An arginine on a helix of the type II nicking enzyme V.NaeI (Vsr) from Lentzea aerocolonigenes lay at the heart of the target site, where two aspartates and a tyrosine of the starting nanobody converged on it. All structures and binding effects described here were computed, not measured.

Target sequence: MSDKSSRAAARARAHASGTYPAPLNAGRSRNMQANRRSGTKPEAALRSALFKLGYRYRKDFLLRLGDGVKVKPDIVFTARKVAVFIDGCFWHVCPDHGRQPTTNEWYWSPKLRRNVERDRTVNQSLTNAGWRVLRVWEHEELQDAVAAVVDTLHHLEHGFDTSAED

Starting nanobody: DVQLVESGGGLVQAGGSLRLSCAASGFTFSEYAMYWGRQAPGKGREWVSDISGRGGSTYYASSVKGRFTISRDNAKNTLYLQMNNLKPEDTALYYCAKDVYYDSSGWEDYWGQGTQVTVSS

The two are predicted to dock like this:
Amino acid sequence: MSDKSSRAAARARAHASGTYPAPLNAGRSRNMQANRRSGTKPEAALRSALFKLGYRYRKDFLLRLGDGVKVKPDIVFTARKVAVFIDGCFWHVCPDHGRQPTTNEWYWSPKLRRNVERDRTVNQSLTNAGWRVLRVWEHEELQDAVAAVVDTLHHLEHGFDTSAED
Amino acid sequence: DVQLVESGGGLVQAGGSLRLSCAASGFTFSEYAMYWGRQAPGKGREWVSDISGRGGSTYYASSVKGRFTISRDNAKNTLYLQMNNLKPEDTALYYCAKDVYYDSSGWEDYWGQGTQVTVSS
């Protein structure tokens, strides 16, 4: 089990050693380490709201897909094969808040591209394995995120119930 | 612990070729994208090329496209950079890196110590 404080210490040592580029400032560093604006992570808030509504799911559940792709969605409904991701706006380059890096572009531009590319690969791999993928931006309101998950689950149940599948 | 050890650098004449290797350990190699970077003396760092965990996607800086080829052997936990038609401008310390996909656990990459490539005119 990884320890968050142990990883934070490792990041600090790597920063001090010059192993990888330092963030531009304290605000950027805080943004890159975790989404901490409210003190409650968006995934924890969404999980709690769904749990209170009676939904049961797995968190941190490793999915091993047949094409060799491994992924841990933020919320997994195993029986219904629904995977939910909560995407950070900077890291996943959201349309509203995504930014072209202007400092250390040699590092950040390719890294953000790789993140977007991996998102696409993960989505395709999950879809090929019969999963429905829902991606929710971290900037979305909690109630809208809950509604999106519930609608996705409801839509699959109605479609599944009206099909010939047992 | 993550370890990345580059080798294959050296002195070569312009127009020549070199193949760099990066031996990786301490993580499941095939799960991570890997990349090469370089730093010329007195100059800033430059991204050179990256490759996806399974090798299906490759990308190159415009300065090296068509001359360099990134590849990986996941059975040997080794990353490669084939460098052809080398130019004096390619003279640099070349280092490999493990990309870390951002999630709630972290985002910082790991770098090797590098291997020196010197291209004489």

Numbering runs sequentially along each chain and follows no antibody scheme. The arginine, Arg114, shared its helical stretch of the target with Lys111, Arg113, Glu117, Arg118 and Asp119, and nearby loops carried Asp67, Gly68, Trp91 and His92. Each trial mutated the running best, initially the starting nanobody, and was compared with it.

## Trial 1: Y101Q+E108Q+D109L

In the binder's CDR3, Tyr101 had packed against target His92, Asn115 and Arg118 and hydrogen-bonded to Asp119. Binder Glu108 had touched target Tyr20, while Asp109 had hydrogen-bonded to target Tyr107 and paired with Lys111. The variant ranked far worse and could not be placed reliably on the target. Losing the ring or the salt bridge may explain this, but their effects were not separated.

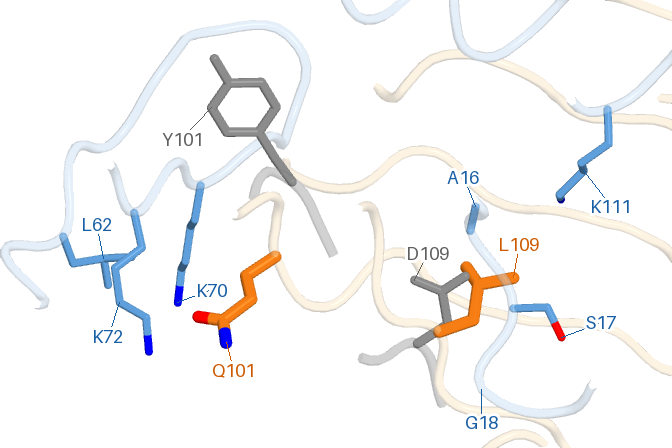
D109L and Y101Q near target Lys70, Lys72 and Lys111, with the old binder overlaid on the new pose (old side chains gray, new ones orange, target residues blue). In every panel, a dashed line is a polar contact in that particular model; the description keeps to bonds found in a majority of the models.

## Trial 2: A33Y+R54S+Y101F+W107Y

Binder Ala33 had grazed target Arg114, Arg54 had hydrogen-bonded to the Asp67 backbone, and Tyr101 to Asp119. Binder Trp107 had rested against target Trp91 and Trp108. The combination ranked slightly better and became the running best.

In a shifted pose, Tyr33 lay against target Arg114 and hydrogen-bonded to Glu117, possibly offsetting the bonds lost at binder positions 54 and 101. Binder Tyr107 retained target Trp91, while its backbone hydrogen bond moved from Lys111 to the target's own Tyr107.

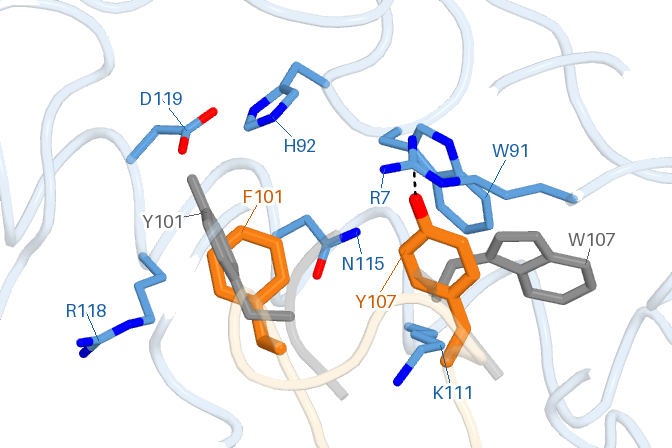
W107Y and Y101F with target Trp91, Lys111, Asn115, Arg118 and Asp119.

## Trial 3: E31D+A97V+F101Y

Binder Glu31 had formed a salt bridge with target Lys70, Phe101 had contacted Asn115 and Arg118, and Ala97 had lacked a stable partner. The ranking was essentially unchanged, and the running best stood. The shorter Asp31 kept the salt bridge, and Val97 gained no contact. Tyr101 recovered its bond to target Asp119, but the pose shifted and binder Tyr107 lost its backbone bond, perhaps an even exchange.

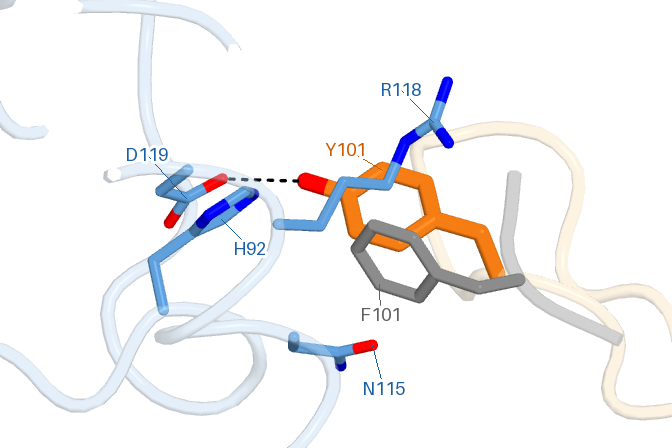
F101Y with target His92, Asn115, Arg118 and Asp119.

## Trial 4: E31W+Y35D+F101T+D103L

Binder Glu31 had paired with target Lys70, Tyr35 had leaned on Arg114, and Phe101 on Asn115 and Arg118. Binder Asp103 had made no lasting contact. These mutations were predicted to weaken binding greatly and were discarded. No dependable pose emerged, plausibly because a salt bridge and two rings covering arginines were removed together.

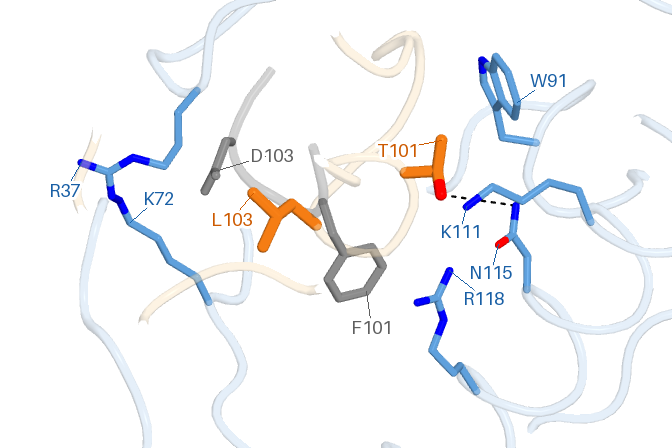
F101T and D103L, overlaid on the new pose, with target Trp91, Asn115 and Arg118.

## Trial 5: S54Y+A97V+V100T+F101Y+Y110S

Binder Ser54, Ala97 and Tyr110 had no regular target partners. The Val100 backbone had hydrogen-bonded to target Lys111, and Phe101 had covered Asn115 and Arg118. This variant slightly outperformed the running best in silico and replaced it.

Thr100 kept the backbone bond, Tyr54 brushed target Asp67 and Gly68, and Val97 and Ser110 stayed unengaged. As in trial 3, the pose shifted, Tyr101 bonded to target Asp119 and binder Tyr107 lost its backbone bond. The contacts did not clearly explain the small gain.

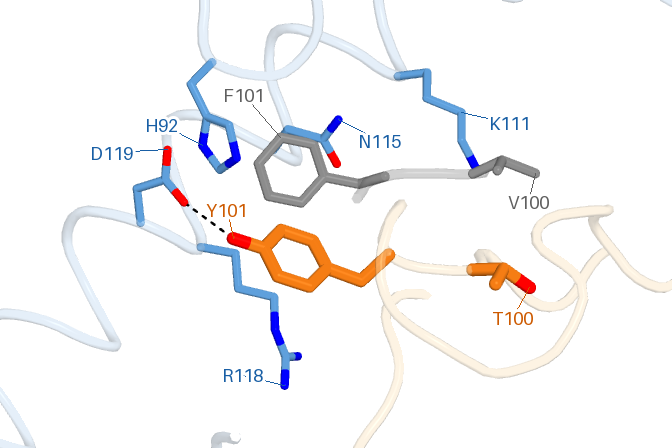
F101Y and V100T with target Lys111, Asn115, Arg118 and Asp119.

## Trial 6: Y54R+S110Y

Binder Tyr54 had only skimmed target Asp67 and Gly68, and Ser110 had held no contact. The pair ranked about level and was not kept. Arg54 hydrogen-bonded to the target Asp67 backbone, while Tyr110 found no partner. As the pose moved, binder Trp47 met target Trp106 and binder Tyr107 regained its backbone bond, but Tyr102 left target Trp91, so gains and losses may have cancelled.

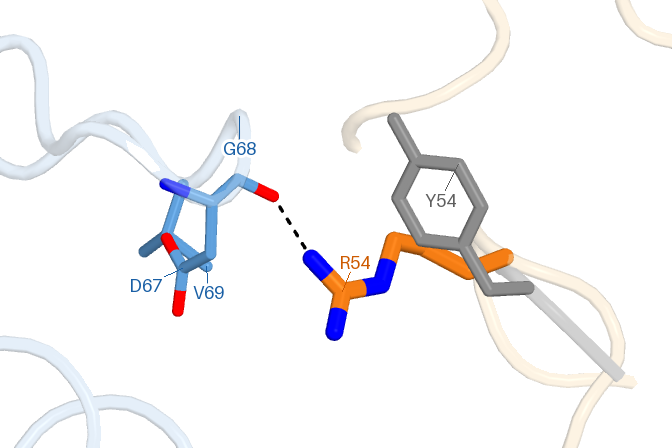
Y54R with target Asp67, Gly68 and Val69.

## Trial 7: Y33E+Y102L+Y107Q

Binder Tyr33 had engaged target Arg114 and Glu117. Binder Tyr102 and Tyr107 had both touched target Trp91, the former also reaching His92. The variant underperformed in silico and was dropped.

Glu33 still met target Arg114 and Leu102 met His92, but Gln107 made only glancing contacts. In the altered pose, binder positions 33 and 59 both lost their hydrogen bonds to target Glu117. These losses and the missing Trp91 packing probably outweighed new bonds to target Lys111 and Asn35.

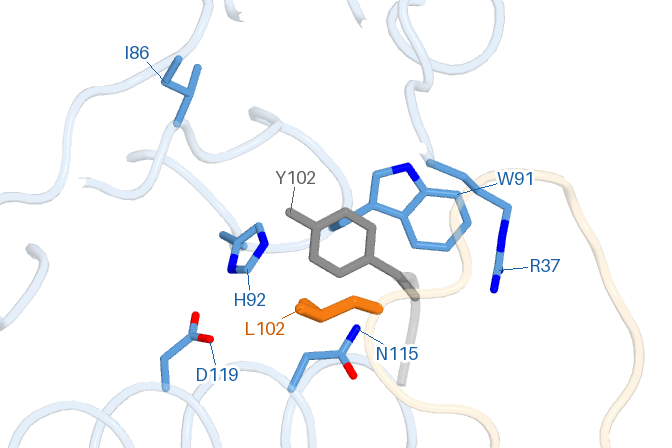
Y102L with target Trp91, His92, Asn115 and Asp119.

## Trial 8: S57Y+T100Q+D109S

Binder Ser57 had lightly touched target Glu117, and the Thr100 backbone had bonded to Lys111. Binder Asp109 had engaged target Tyr107 and Lys111. Predicted binding weakened sharply, so the running best remained. The variant had no credible pose. As in trial 1, removing Asp109 was a plausible cause, since serine cannot balance a lysine's charge, although the larger side chains at 57 and 100 could also have interfered.

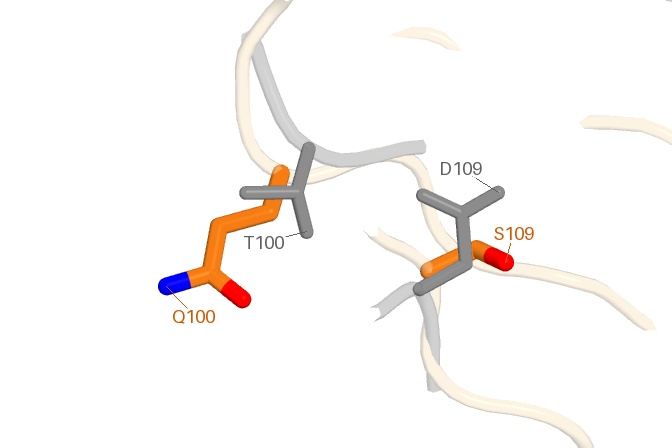
D109S and T100Q, with the old binder overlaid on the new pose.

## Trial 9: Y54S

This single mutation removed the binder ring that had grazed target Asp67 and Gly68. The ranking hardly moved, and the running best was retained. The pose shifted and Ser54 made no persistent contact, suggesting that the ring had contributed little.

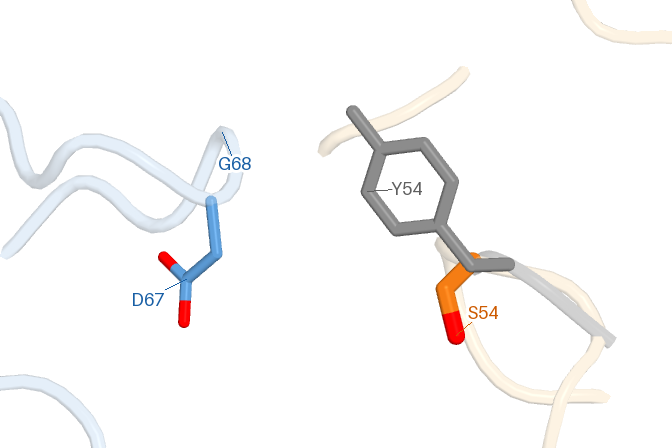
Y54S with target Asp67 and Gly68.

## Trial 10: G53Y+Y54S+S110V

Neither Gly53 in CDR2 nor Ser110 in CDR3 had engaged the target, and Tyr54 had sat at the edge of its Asp67 loop. The mutations were predicted to strengthen binding and were carried forward.

Tyr53 packed against target Gly68, Val69 and Arg118, whereas Ser54 and Val110 had no stable partners. With a shift in pose, binder Glu31 added a salt bridge to target Arg64, and Tyr32 hydrogen-bonded to Lys70. Because Y54S alone had been neutral, the new ring spanning loop and helix was the likeliest cause, though it was not tested alone.

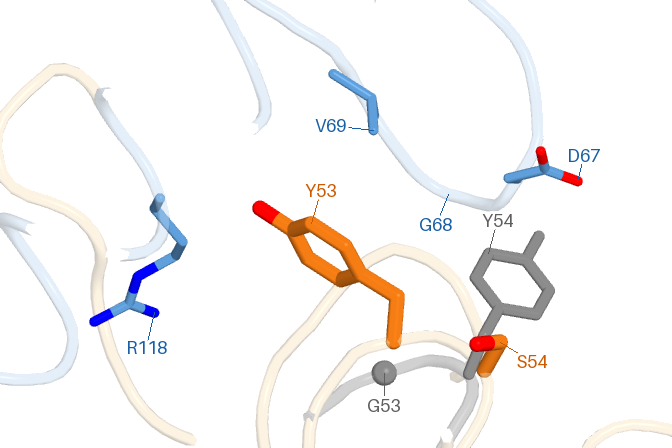
G53Y and Y54S with target Asp67, Gly68, Val69 and Arg118.

## Trial 11: Y33E

Tyr33 in CDR1 had nestled against target Arg114, Glu117 and Arg118, hydrogen-bonding to the glutamate. The mutant ranked far worse and was rejected. Its position on the target could not be predicted with confidence. Despite the neighbouring arginines, an acid probably suited this spot poorly because it gave up the ring's broad surface and brought negative charge beside target Glu117.

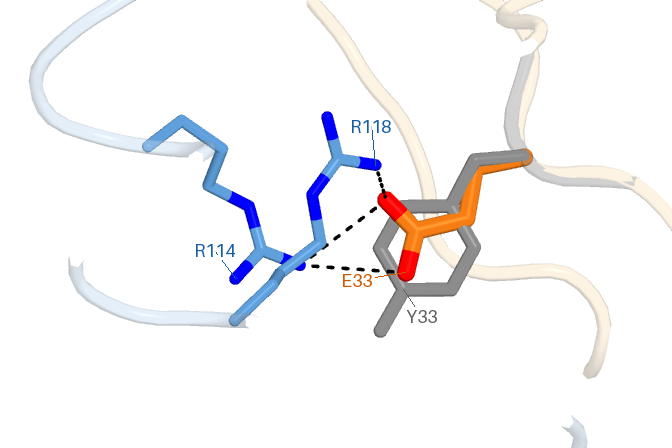
Y33E, overlaid on the new pose, with target Arg114 and Arg118.

## Trial 12: Y53W+Y107T+V110Y

Binder Tyr53 had covered target Gly68, Val69 and Arg118, while binder Tyr107, like Val110, now lacked consistent contacts. The variant performed comparably in silico and was not adopted. Trp53 kept the same partners and added target Thr121, while Thr107 and Tyr110 stayed free. Either aromatic ring therefore appeared adequate at position 53.

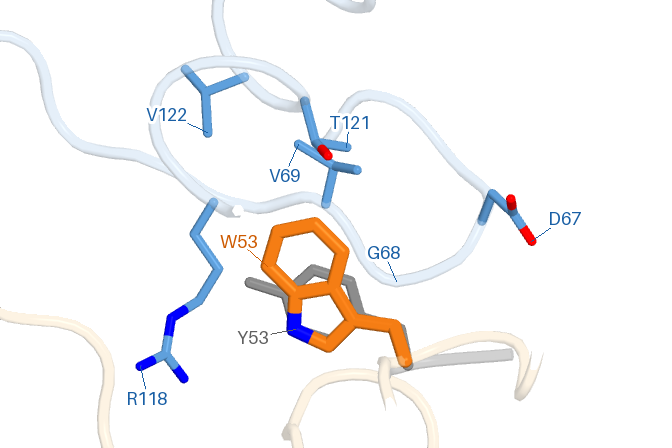
Y53W with target Gly68, Val69, Arg118 and Thr121.

## Trial 13: Y107E+E108M

In the running best, binder Tyr107 and Glu108 had no lasting target contacts. Predicted binding stayed about the same, and neither mutation was retained. The Glu107 backbone hydrogen-bonded to target Tyr20, and Met108 lay against Gly18, Thr19 and Tyr20. Further contacts formed near the target's N terminus, and it was unclear why they brought no benefit.

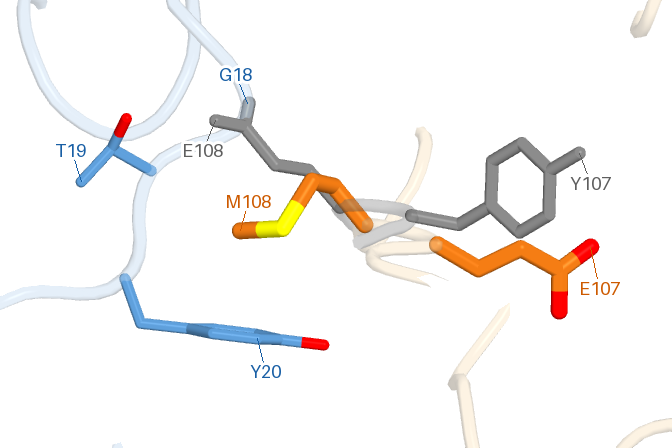
E108M and Y107E, overlaid on the new pose, with target Gly18, Thr19 and Tyr20.

## Trial 14: S104R+Y107T+V110Y

None of these CDR3 residues had touched the target consistently. The variant ranked on a par with the running best, which stayed in place. Arg104 formed salt bridges with target Glu43 and Asp74 and hydrogen-bonded to the Ile86 backbone. Thr107 grazed target Pro23, and Tyr110 remained unengaged. The cost of stripping water from the charged groups may have offset the new pairings.

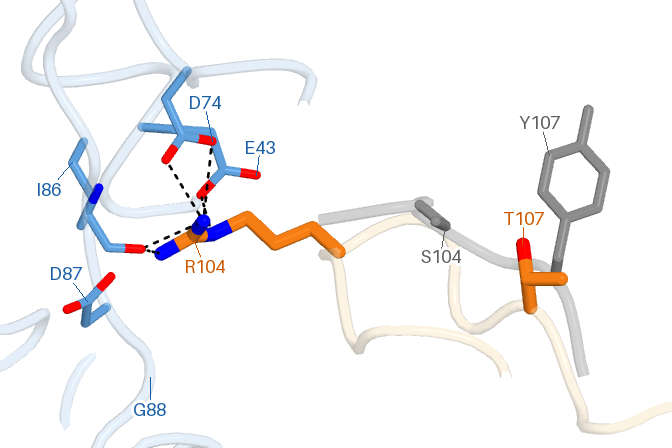
S104R and Y107T, overlaid on the new pose, with target Glu43, Asp74 and Ile86.

## The best design and the target's preferences

The design from trial 10, carrying A33Y+G53Y+R54S+A97V+V100T+W107Y+Y110V, was the overall best. It ranked far better than the start, and its interface was predicted with moderate confidence.

Final nanobody: DVQLVESGGGLVQAGGSLRLSCAASGFTFSEYYMYWGRQAPGKGREWVSDISYSGGSTYYASSVKGRFTISRDNAKNTLYLQMNNLKPEDTALYYCVKDTYYDSSGYEDVWGQGTQVTVSS

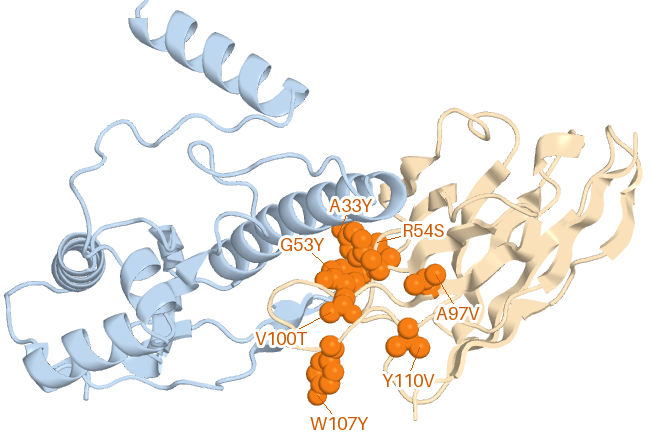
The whole final complex, with the target pale blue, the binder pale orange and side chains that differ from the start as orange spheres.

The predictions favored aromatic rings laid against the target's helical arginines: binder Tyr33 and Tyr35 on Arg114, Tyr59 on Arg113, and Tyr101 on Arg118, joined there by tyrosine or tryptophan at 53. Tyrosine also supplied hydrogen bonds to target Glu117 and Asp119, although phenylalanine was tolerated at 101. Binder Tyr102 covered target Trp91 and His92.

The favored designs also kept acids facing the target's basic residues. Binder Glu31 paired with Arg64 and Lys70, Asp50 with Arg113 and Arg114, Asp99 with Lys111, Arg114 and Arg118, and Asp109 with Lys111, though Asp50 and Asp99 were never varied. Binder positions 54, 107 and 110 accepted several side chains, and extra peripheral contacts brought no predicted gain.

The clearest thing to avoid was glutamate at binder position 33. The predictions also disfavored every combination that removed Asp109 or the rings at 35, 101 or 102, although none of those losses was tested alone.